# Antibody variants against a bacterial VOC domain-containing protein

The antibody Fv described here covered a largely helical patch on a bacterial VOC domain-containing protein. The patch comprised a helix rich in acidic and polar side chains, a second helix from later in the chain, and neighbouring loops. All structures and binding effects below were computed, and experiments would be needed to confirm them.

Target sequence: MSALDSIEIKAFVPAKDYEQSKAFYQDLGFEMCSTSEMVSYFRHGHSAFLLQSFYTKEFAENLMMHLQVKDVEAWWQHVQASGVIERYGVRAEPPQDQPWRMRDFILSDPSGVLWRIGQNI

Starting design: VH: QVQLVQSGAEVKKPGSSVKVSCKASGYTFKNHAISWVRQAPGQGLEWMGRIFPNSGTTNYAQKFQGRVTITADKSTSTAYMELSSLRSEDTAVYYCARSGGKKSSVYALEYWGQGTTVTVSS VL: QSVLTQPPSASGTPGQRVTISCSGSSSNIGDNDVNWYQQLPGTAPKLLIYDNNKRARGVPDRFSGSKSGTSASLAISGLQSEDEADYYCAAWDYSLKALVFGGGIKLTVL

Predicted starting complex, target first:
Amino acid sequence: MSALDSIEIKAFVPAKDYEQSKAFYQDLGFEMCSTSEMVSYFRHGHSAFLLQSFYTKEFAENLMMHLQVKDVEAWWQHVQASGVIERYGVRAEPPQDQPWRMRDFILSDPSGVLWRIGQNI
Amino acid sequence: QVQLVQSGAEVKKPGSSVKVSCKASGYTFKNHAISWVRQAPGQGLEWMGRIFPNSGTTNYAQKFQGRVTITADKSTSTAYMELSSLRSEDTAVYYCARSGGKKSSVYALEYWGQGTTVTVSS
Amino acid sequence: QSVLTQPPSASGTPGQRVTISCSGSSSNIGDNDVNWYQQLPGTAPKLLIYDNNKRARGVPDRFSGSKSGTSASLAISGLQSEDEADYYCAAWDYSLKALVFGGGIKLTVL
Repeated sequence: MSALDSIEIKAFVPAKDYEQSKAFYQDLGFEMCSTSEMVSYFRHGHSAFLLQSFYTKEFAENLMMHLQVKDVEAWWQHVQASGVIERYGVRAEPPQDQPWRMRDFILSDPSGVLWRIGQNI
Repeated sequence: QVQLVQSGAEVKKPGSSVKVSCKASGYTFKNHAISWVRQAPGQGLEWMGRIFPNSGTTNYAQKFQGRVTITADKSTSTAYMELSSLRSEDTAVYYCARSGGKKSSVYALEYWGQGTTVTVSS
Repeated sequence: QSVLTQPPSASGTPGQRVTISCSGSSSNIGDNDVNWYQQLPGTAPKLLIYDNNKRARGVPDRFSGSKSGTSASLAISGLQSEDEADYYCAAWDYSLKALVFGGGIKLTVL
């Protein structure tokens, strides 16, 4: 065992409306494992990020999150069935094949953070 | 047809609590946030807070933090707002209001209840 | 003291065009869309305009909204007696983490 072993790395994701973003990610199927006034820990399987109440428009609109999944079509159906697109009025576009050998779709969160959710092809 | 029907008027003594109900119909209750907005006599509108019924997540304006509790019961499609430690300046009309969604702004209060008058006097 | 600033009153005569203003800051109107509400005496508020310039269901074309920088405007053309009401602007404020309203403006139709 090394003293320099790491456990995980997580991004801080900004929120224009912290409680709205908490509701969004829970509705999307992430687990809110812990929450405080400033930071909430979200997980889905082995994937995790930190939602923060900090916001600037420039940061939020330029942050891109990538979630690699085993089945992009199942995830697209899940996102549509979750109701988040209608409930939060967020941008979403269906899966497309990309020139870097991935099939992905896009989903914005309520603060303008862009998620690319994709599967290697 | 979307409708929000609130409980009736209340007269309360200082130091007590009031709980106002808001029964929603005509839409899928869990798909829209519910806000509570109050209006003191002759005054403007004041947002108190909001609940997202699907997750149960709440958000309170700083002025009311610690005194307001907003809840929702998905089985009855009813939201509740409870305000504690009442004072005379809490005398107001209390409204519930439903947020819009994709076809309108999620910050737009698209449908409103009829209002509930709460009078706080000794 | 309201977070969004509106003049306390305005007036016009039938047929006139009236403009109602609303001033905010970068944390509300600057980065967030503005909604407008009409409140007739003794009634609940009603959504008029959402997303700065879009009319809500059943709102006549003579109502229009606009936004520039940290300010917003509601215009009413062809003013009618039934337009006599209080008008509120509103926006999300990410610094206060709240929905904020203007103080309201009483429109009188002479």

Antibody residues carry H: for the heavy chain or L: for the light chain, and residues without a prefix belong to the target. Numbering runs sequentially along each chain. Each round mutated the running best, initially the starting design, and was compared with it.

## CDR-L3 and the heavy-chain loops along the helices

Round 1 made L:Tyr94→Glu in CDR-L3, where the tyrosine lay against Lys16 and Tyr55. Predicted affinity was essentially unchanged, and the mutation was not kept. The glutamate touched the same residues without forming a salt bridge to Lys16, suggesting that this contact did not require an aromatic ring.

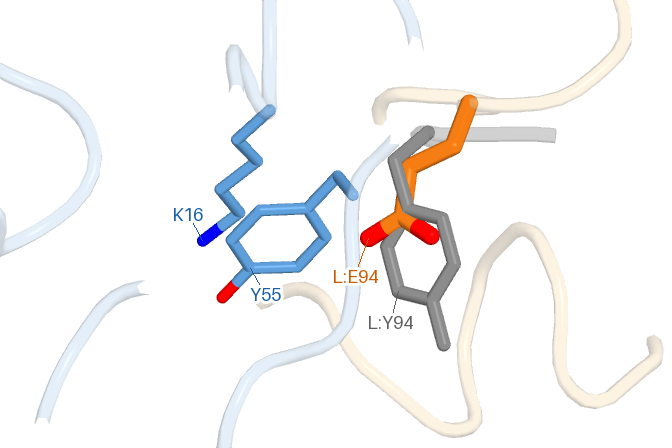
L:Tyr94→Glu beside Lys16 and Tyr55, with the old side chain gray, the new one orange and target residues blue. Only one of the repeated predictions is pictured each time, with dashes for its possible hydrogen bonds; the discussion ignores those that don't recur across predictions.

Round 2 combined H:Asn59→Tyr + H:Gly101→Glu. The asparagine, in CDR-H2, rested on Glu19, while the glycine, in CDR-H3, grazed Glu86 and Arg87. The modelled interaction got weaker. H:Tyr59 still met Glu19, but H:Glu101 found no stable partner, and H:Lys102 lost its backbone hydrogen bond to Glu86. Repulsion between the new carboxylate and Glu86 may have shifted the loop, though neither mutation was tested alone.

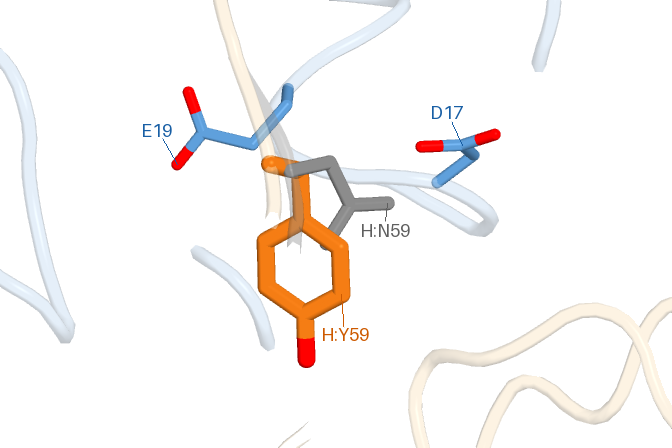
H:Asn59→Tyr with target residues Asp17 and Glu19.

Round 3 tried H:Asn54→Ile + L:Trp92→Arg. The asparagine had hydrogen-bonded to Asp27, and the tryptophan had covered Asp17 while bonding to the Lys16 backbone. The result was a large predicted loss. The variant could not be placed reliably on the target, so its contacts were unknown. Isoleucine cannot form a side-chain hydrogen bond and arginine lacks the broad indole ring, so either change could have contributed.

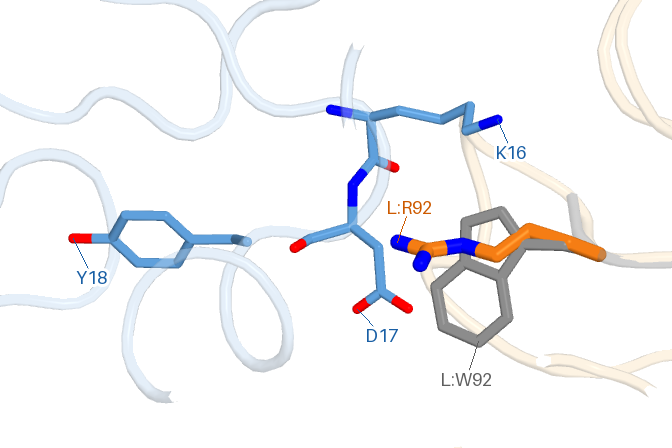
L:Trp92→Arg near Lys16, Asp17 and Tyr18, with the variant laid onto the earlier design's pose.

Round 4 introduced H:Lys30→Thr + L:Tyr94→Leu. The lysine, in CDR-H1, bonded to Arg87 through its backbone, and the tyrosine touched Lys16 and Tyr55. Predicted affinity increased, and the pair entered the running best. Both new residues kept the old contacts, which left the gain unexplained and not attributable to either one.

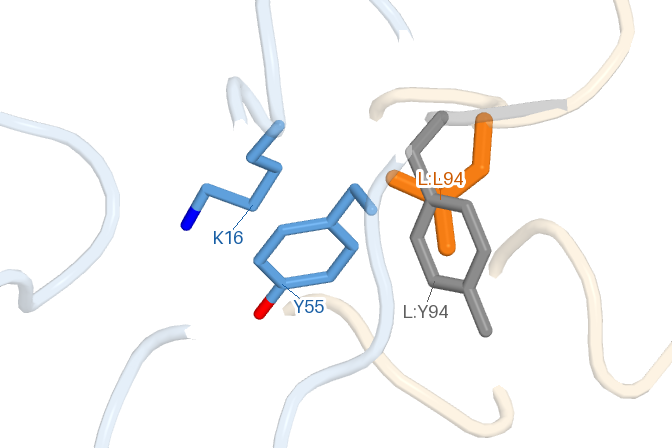
L:Tyr94→Leu next to Lys16 and Tyr55.

## CDR-H3 and its neighbours

Round 5 made H:Asn54→Lys + H:Gly101→Tyr. The asparagine bonded to Asp27 and leaned on Arg87, while the glycine brushed Glu86, Arg87 and Gly89. The modelled interaction became much weaker. H:Lys54 touched Asp27 without a hydrogen bond or salt bridge, despite the opposite charges. H:Tyr101 lay against Glu86, but H:Lys102 came away from Ile85 and Gly89. One or both replacements may have been too large for the local geometry.

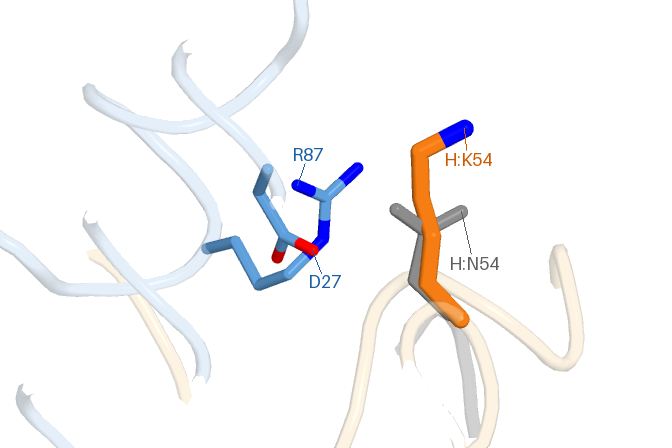
H:Asn54→Lys with Asp27 and Arg87.

Round 6 paired H:Asn31→Asp + H:Tyr107→Asn. H:Asn31 had hydrogen-bonded to Arg87, and the tyrosine had lain across Lys16 and Asp17, bonding to Asp17 and Gln20. Predicted affinity decreased. H:Asp31 formed a salt bridge with Arg87, but the short H:Asn107 scarcely reached Asp17 and Gln20. Losing the tyrosine's contacts probably outweighed any benefit from the bridge.

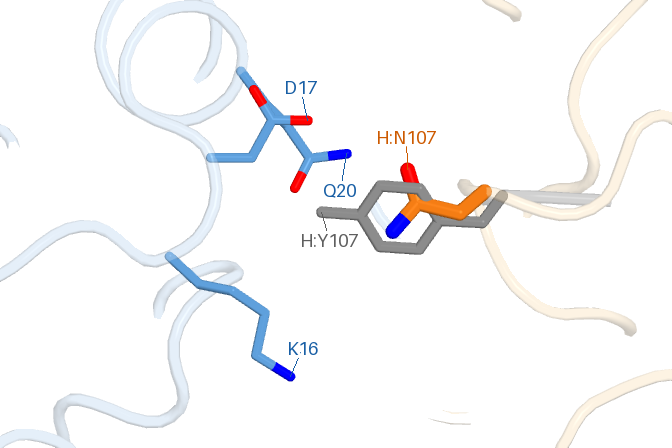
H:Tyr107→Asn near Lys16, Asp17 and Gln20.

Round 7 tested H:Gly101→Ser, again replacing the glycine that skimmed Glu86, Arg87 and Gly89. This gave a predicted gain and was carried forward. The serine rested against Glu86 and hydrogen-bonded to it, although H:Ser55 lost contact with Ala23. A small hydroxyl side chain apparently could engage the acid without disturbing the loop, as glutamate and tyrosine may have done.

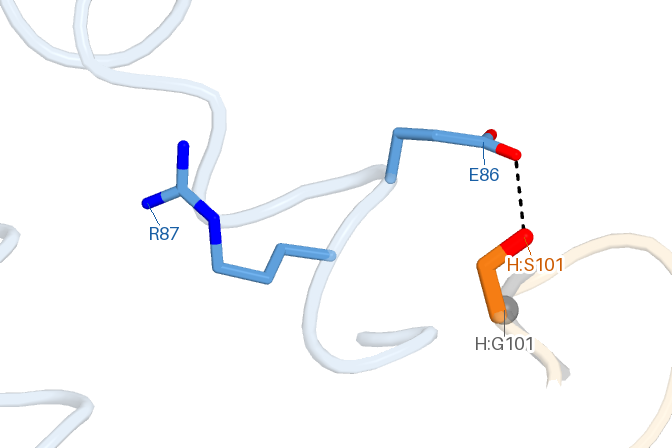
H:Gly101→Ser beside Glu86 and Arg87.

## The side chains around Asp17

Round 8 made L:Trp92→Lys, where the indole lay over Asp17. The modelled interaction weakened. The lysine formed a salt bridge with Asp17, but H:Phe52 left Tyr88 and H:Ser101 lost its hold on Glu86. The ring may have helped seat the whole Fv, whereas a charge pair must repay the cost of shedding water before it adds anything.

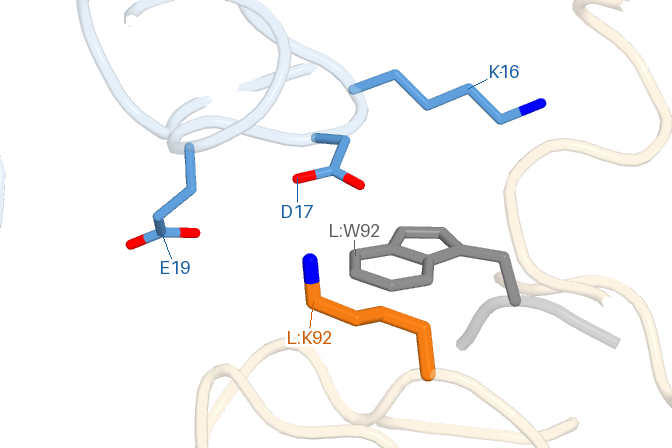
L:Trp92→Lys with Lys16, Asp17 and Glu19.

Round 9 combined H:Tyr107→Asp + H:Glu110→Leu. The tyrosine contacted and hydrogen-bonded to Asp17, while the glutamate had no lasting contact with the target. Predicted affinity decreased sharply. H:Asp107 only grazed Gln20, and H:Leu110 stayed out of the interface. Replacing an Asp17 partner with a like charge was a plausible cause, though the leucine could also have altered the loop's support.

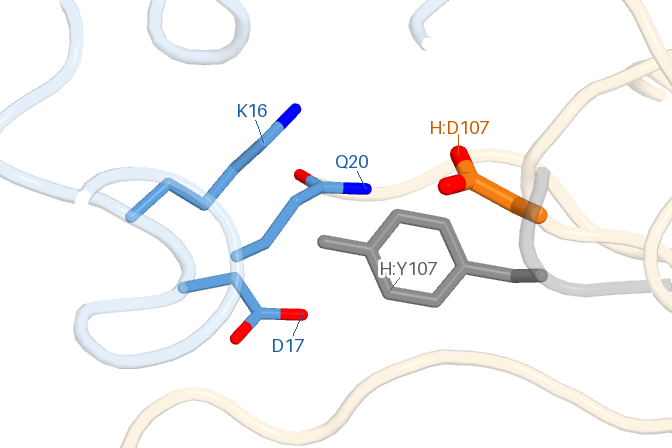
H:Tyr107→Asp beside Lys16, Asp17 and Gln20.

Round 10 tried L:Trp92→Phe + L:Leu94→Tyr. The tryptophan sat on Asp17, and the leucine on Lys16 and Tyr55. The modelled interaction held about level, so the running best stayed as it was. Both replacements preserved those contacts, and H:Tyr107 regained a hydrogen bond to Gln20. Set beside the lysine and arginine variants, this suggested that an aromatic ring was the useful feature at L:92.

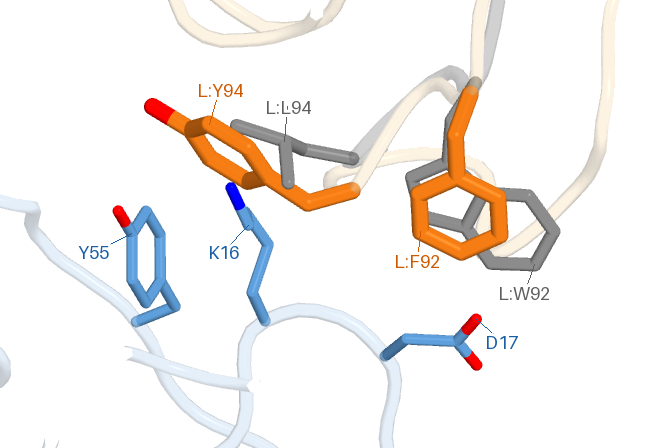
L:Trp92→Phe + L:Leu94→Tyr with Lys16, Asp17 and Tyr55.

## Backbone contacts around the patch

Round 11 introduced H:Thr30→Asp + H:Thr58→Val. The backbone of H:Thr30 bonded to Arg87, and H:Thr58 made only glancing contact with Glu19. A large predicted loss followed. Both contacts persisted, while H:Lys102 lost its hydrogen bond to the Val90 backbone. The contacts did little to explain a loss of this size, or to show which mutation caused it.

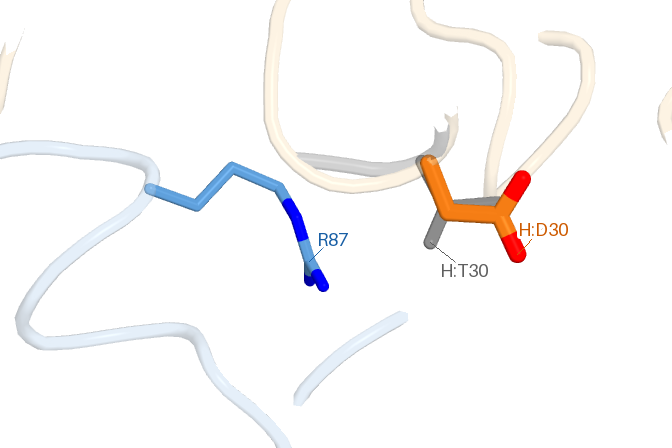
H:Thr30→Asp next to Arg87.

Round 12 made H:Ser105→Gly + L:Lys97→Gln. The serine had no consistent target partner, and the lysine hydrogen-bonded to Ser53. The modelled interaction got stronger, and both mutations joined the running best. L:Gln97 bonded to the backbone of Lys16 and Tyr18, H:Tyr107 picked up its bond to Gln20, and H:Gly105 remained clear of the target. An amide can both donate and accept hydrogen bonds, which probably suited this stretch of backbone, but the glycine might also have helped by easing the CDR-H3 conformation.

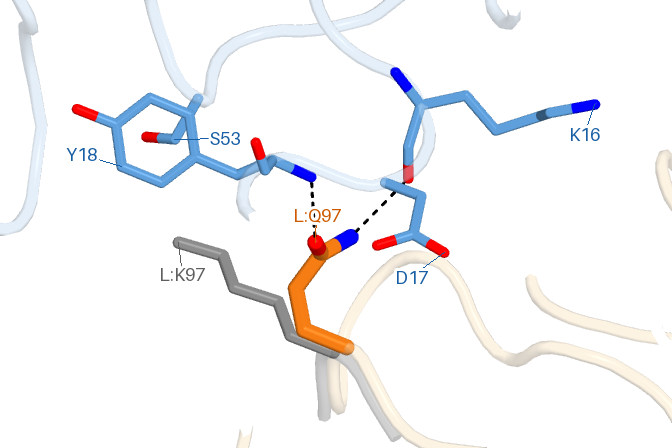
L:Lys97→Gln among Lys16, Asp17, Tyr18 and Ser53.

Round 13 paired H:Ser55→Tyr + H:Lys102→His. The serine touched Gln26. The lysine lay along Glu86 and Gly89 and hydrogen-bonded to the backbones of Glu86 and Val90. Predicted affinity fell. H:Tyr55 added a bond to the Gln26 backbone, but H:Thr57 lost its own bond to Gln26, and H:Asn54 no longer packed against Asp27. H:His102 kept the lysine's contacts except for Val90. The histidine's shorter reach, crowding in CDR-H2, or both may have been responsible.

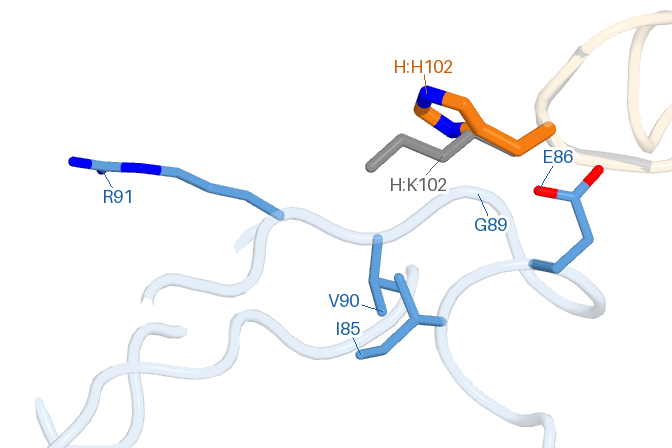
H:Lys102→His with Ile85, Glu86, Gly89, Val90 and Arg91.

## CDR-H3 against Asp17 and Tyr88

Round 14 tested H:Tyr107→Asp alone. The tyrosine covered Lys16 and Asp17 and bonded to Asp17 and Gln20. The outcome was a predicted loss. The aspartate made only marginal contact with Gln20, and H:Lys102 detached from Glu86. This isolated a cost of replacing the tyrosine, probably from lost packing and hydrogen bonds, perhaps compounded by repulsion from Asp17.

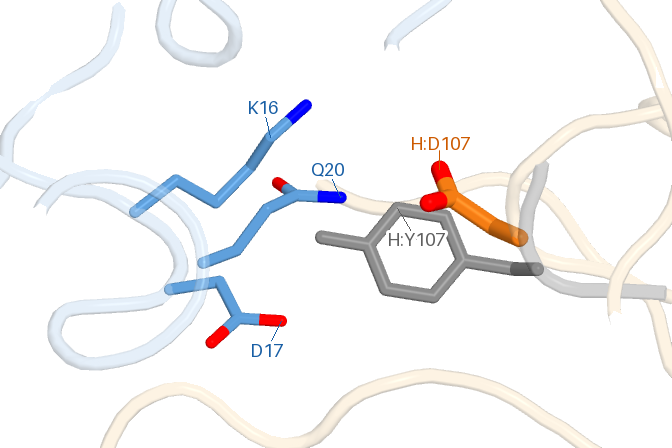
H:Tyr107→Asp with target residues Lys16, Asp17 and Gln20.

Round 15 combined H:Val106→Leu + L:Gln97→Trp. The valine sat against Tyr88, and the glutamine bonded to the backbone of Lys16 and Tyr18. The modelled interaction got far weaker. H:Leu106 merely brushed Arg87 and Tyr88, while L:Trp97 lay on Tyr18 and Ser53 without the glutamine's hydrogen bonds. H:Lys102 also traded its bonds to Glu86 and Val90 for one to Gly89. Extra bulk at either site may have displaced CDR-H3.

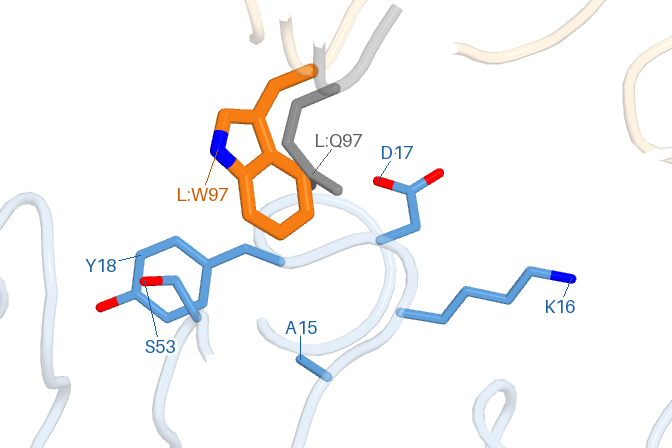
L:Gln97→Trp near Ala15, Lys16, Asp17, Tyr18 and Ser53.

## The interface as a whole

The best design overall was that of round 12, carrying H:Lys30→Thr + H:Gly101→Ser + H:Ser105→Gly + L:Tyr94→Leu + L:Lys97→Gln. Its predicted affinity was far higher than that of the starting design, and its interface was modelled with confidence.

Final design: VH: QVQLVQSGAEVKKPGSSVKVSCKASGYTFTNHAISWVRQAPGQGLEWMGRIFPNSGTTNYAQKFQGRVTITADKSTSTAYMELSSLRSEDTAVYYCARSGSKKSGVYALEYWGQGTTVTVSS VL: QSVLTQPPSASGTPGQRVTISCSGSSSNIGDNDVNWYQQLPGTAPKLLIYDNNKRARGVPDRFSGSKSGTSASLAISGLQSEDEADYYCAAWDLSLQALVFGGGIKLTVL

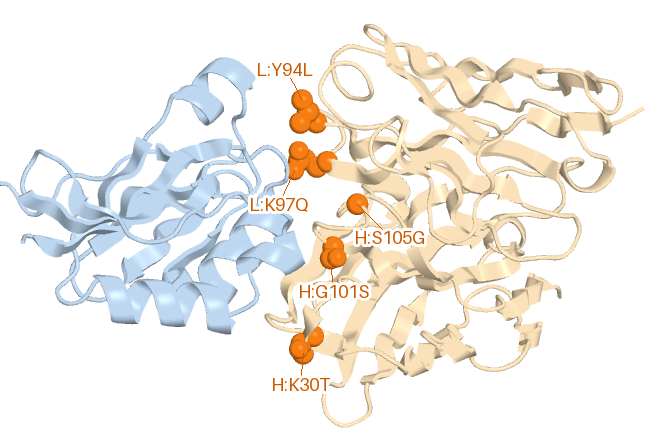
The whole final complex, with the target pale blue, the binder pale orange and side chains that differ from the start as orange spheres.

Around Asp17, the predictions favored aromatic side chains at H:107 and L:92, alongside the salt bridge from H:Arg50, which was never varied. Tyrosine supplied both reach and hydrogen bonding at H:107, and tryptophan or phenylalanine appeared to serve at L:92. Nearby, glutamine at L:97 engaged the target backbone and was favored together with glycine at H:105. L:94 was permissive, accepting tyrosine, leucine or glutamate.

Along the helices, the predictions favored a small hydrogen-bond donor, serine, at H:101 facing Glu86. The best design also had H:Lys102 reaching Val90, H:Asn54 bonding to Asp27, H:Thr30 and H:Asn31 holding Arg87, and the compact H:Val106 against Tyr88, although these positions were tested only in double mutants. H:Phe52, also never varied, spanned both helices.

The predictions argued against short polar or acidic side chains at H:107 and positive charge at L:92. Less certainly, they disfavored acids at H:30 and H:101, and extra bulk at H:54, H:101, H:106 and L:97. New salt bridges did not prevent a predicted loss when an aromatic contact with Asp17 was given up.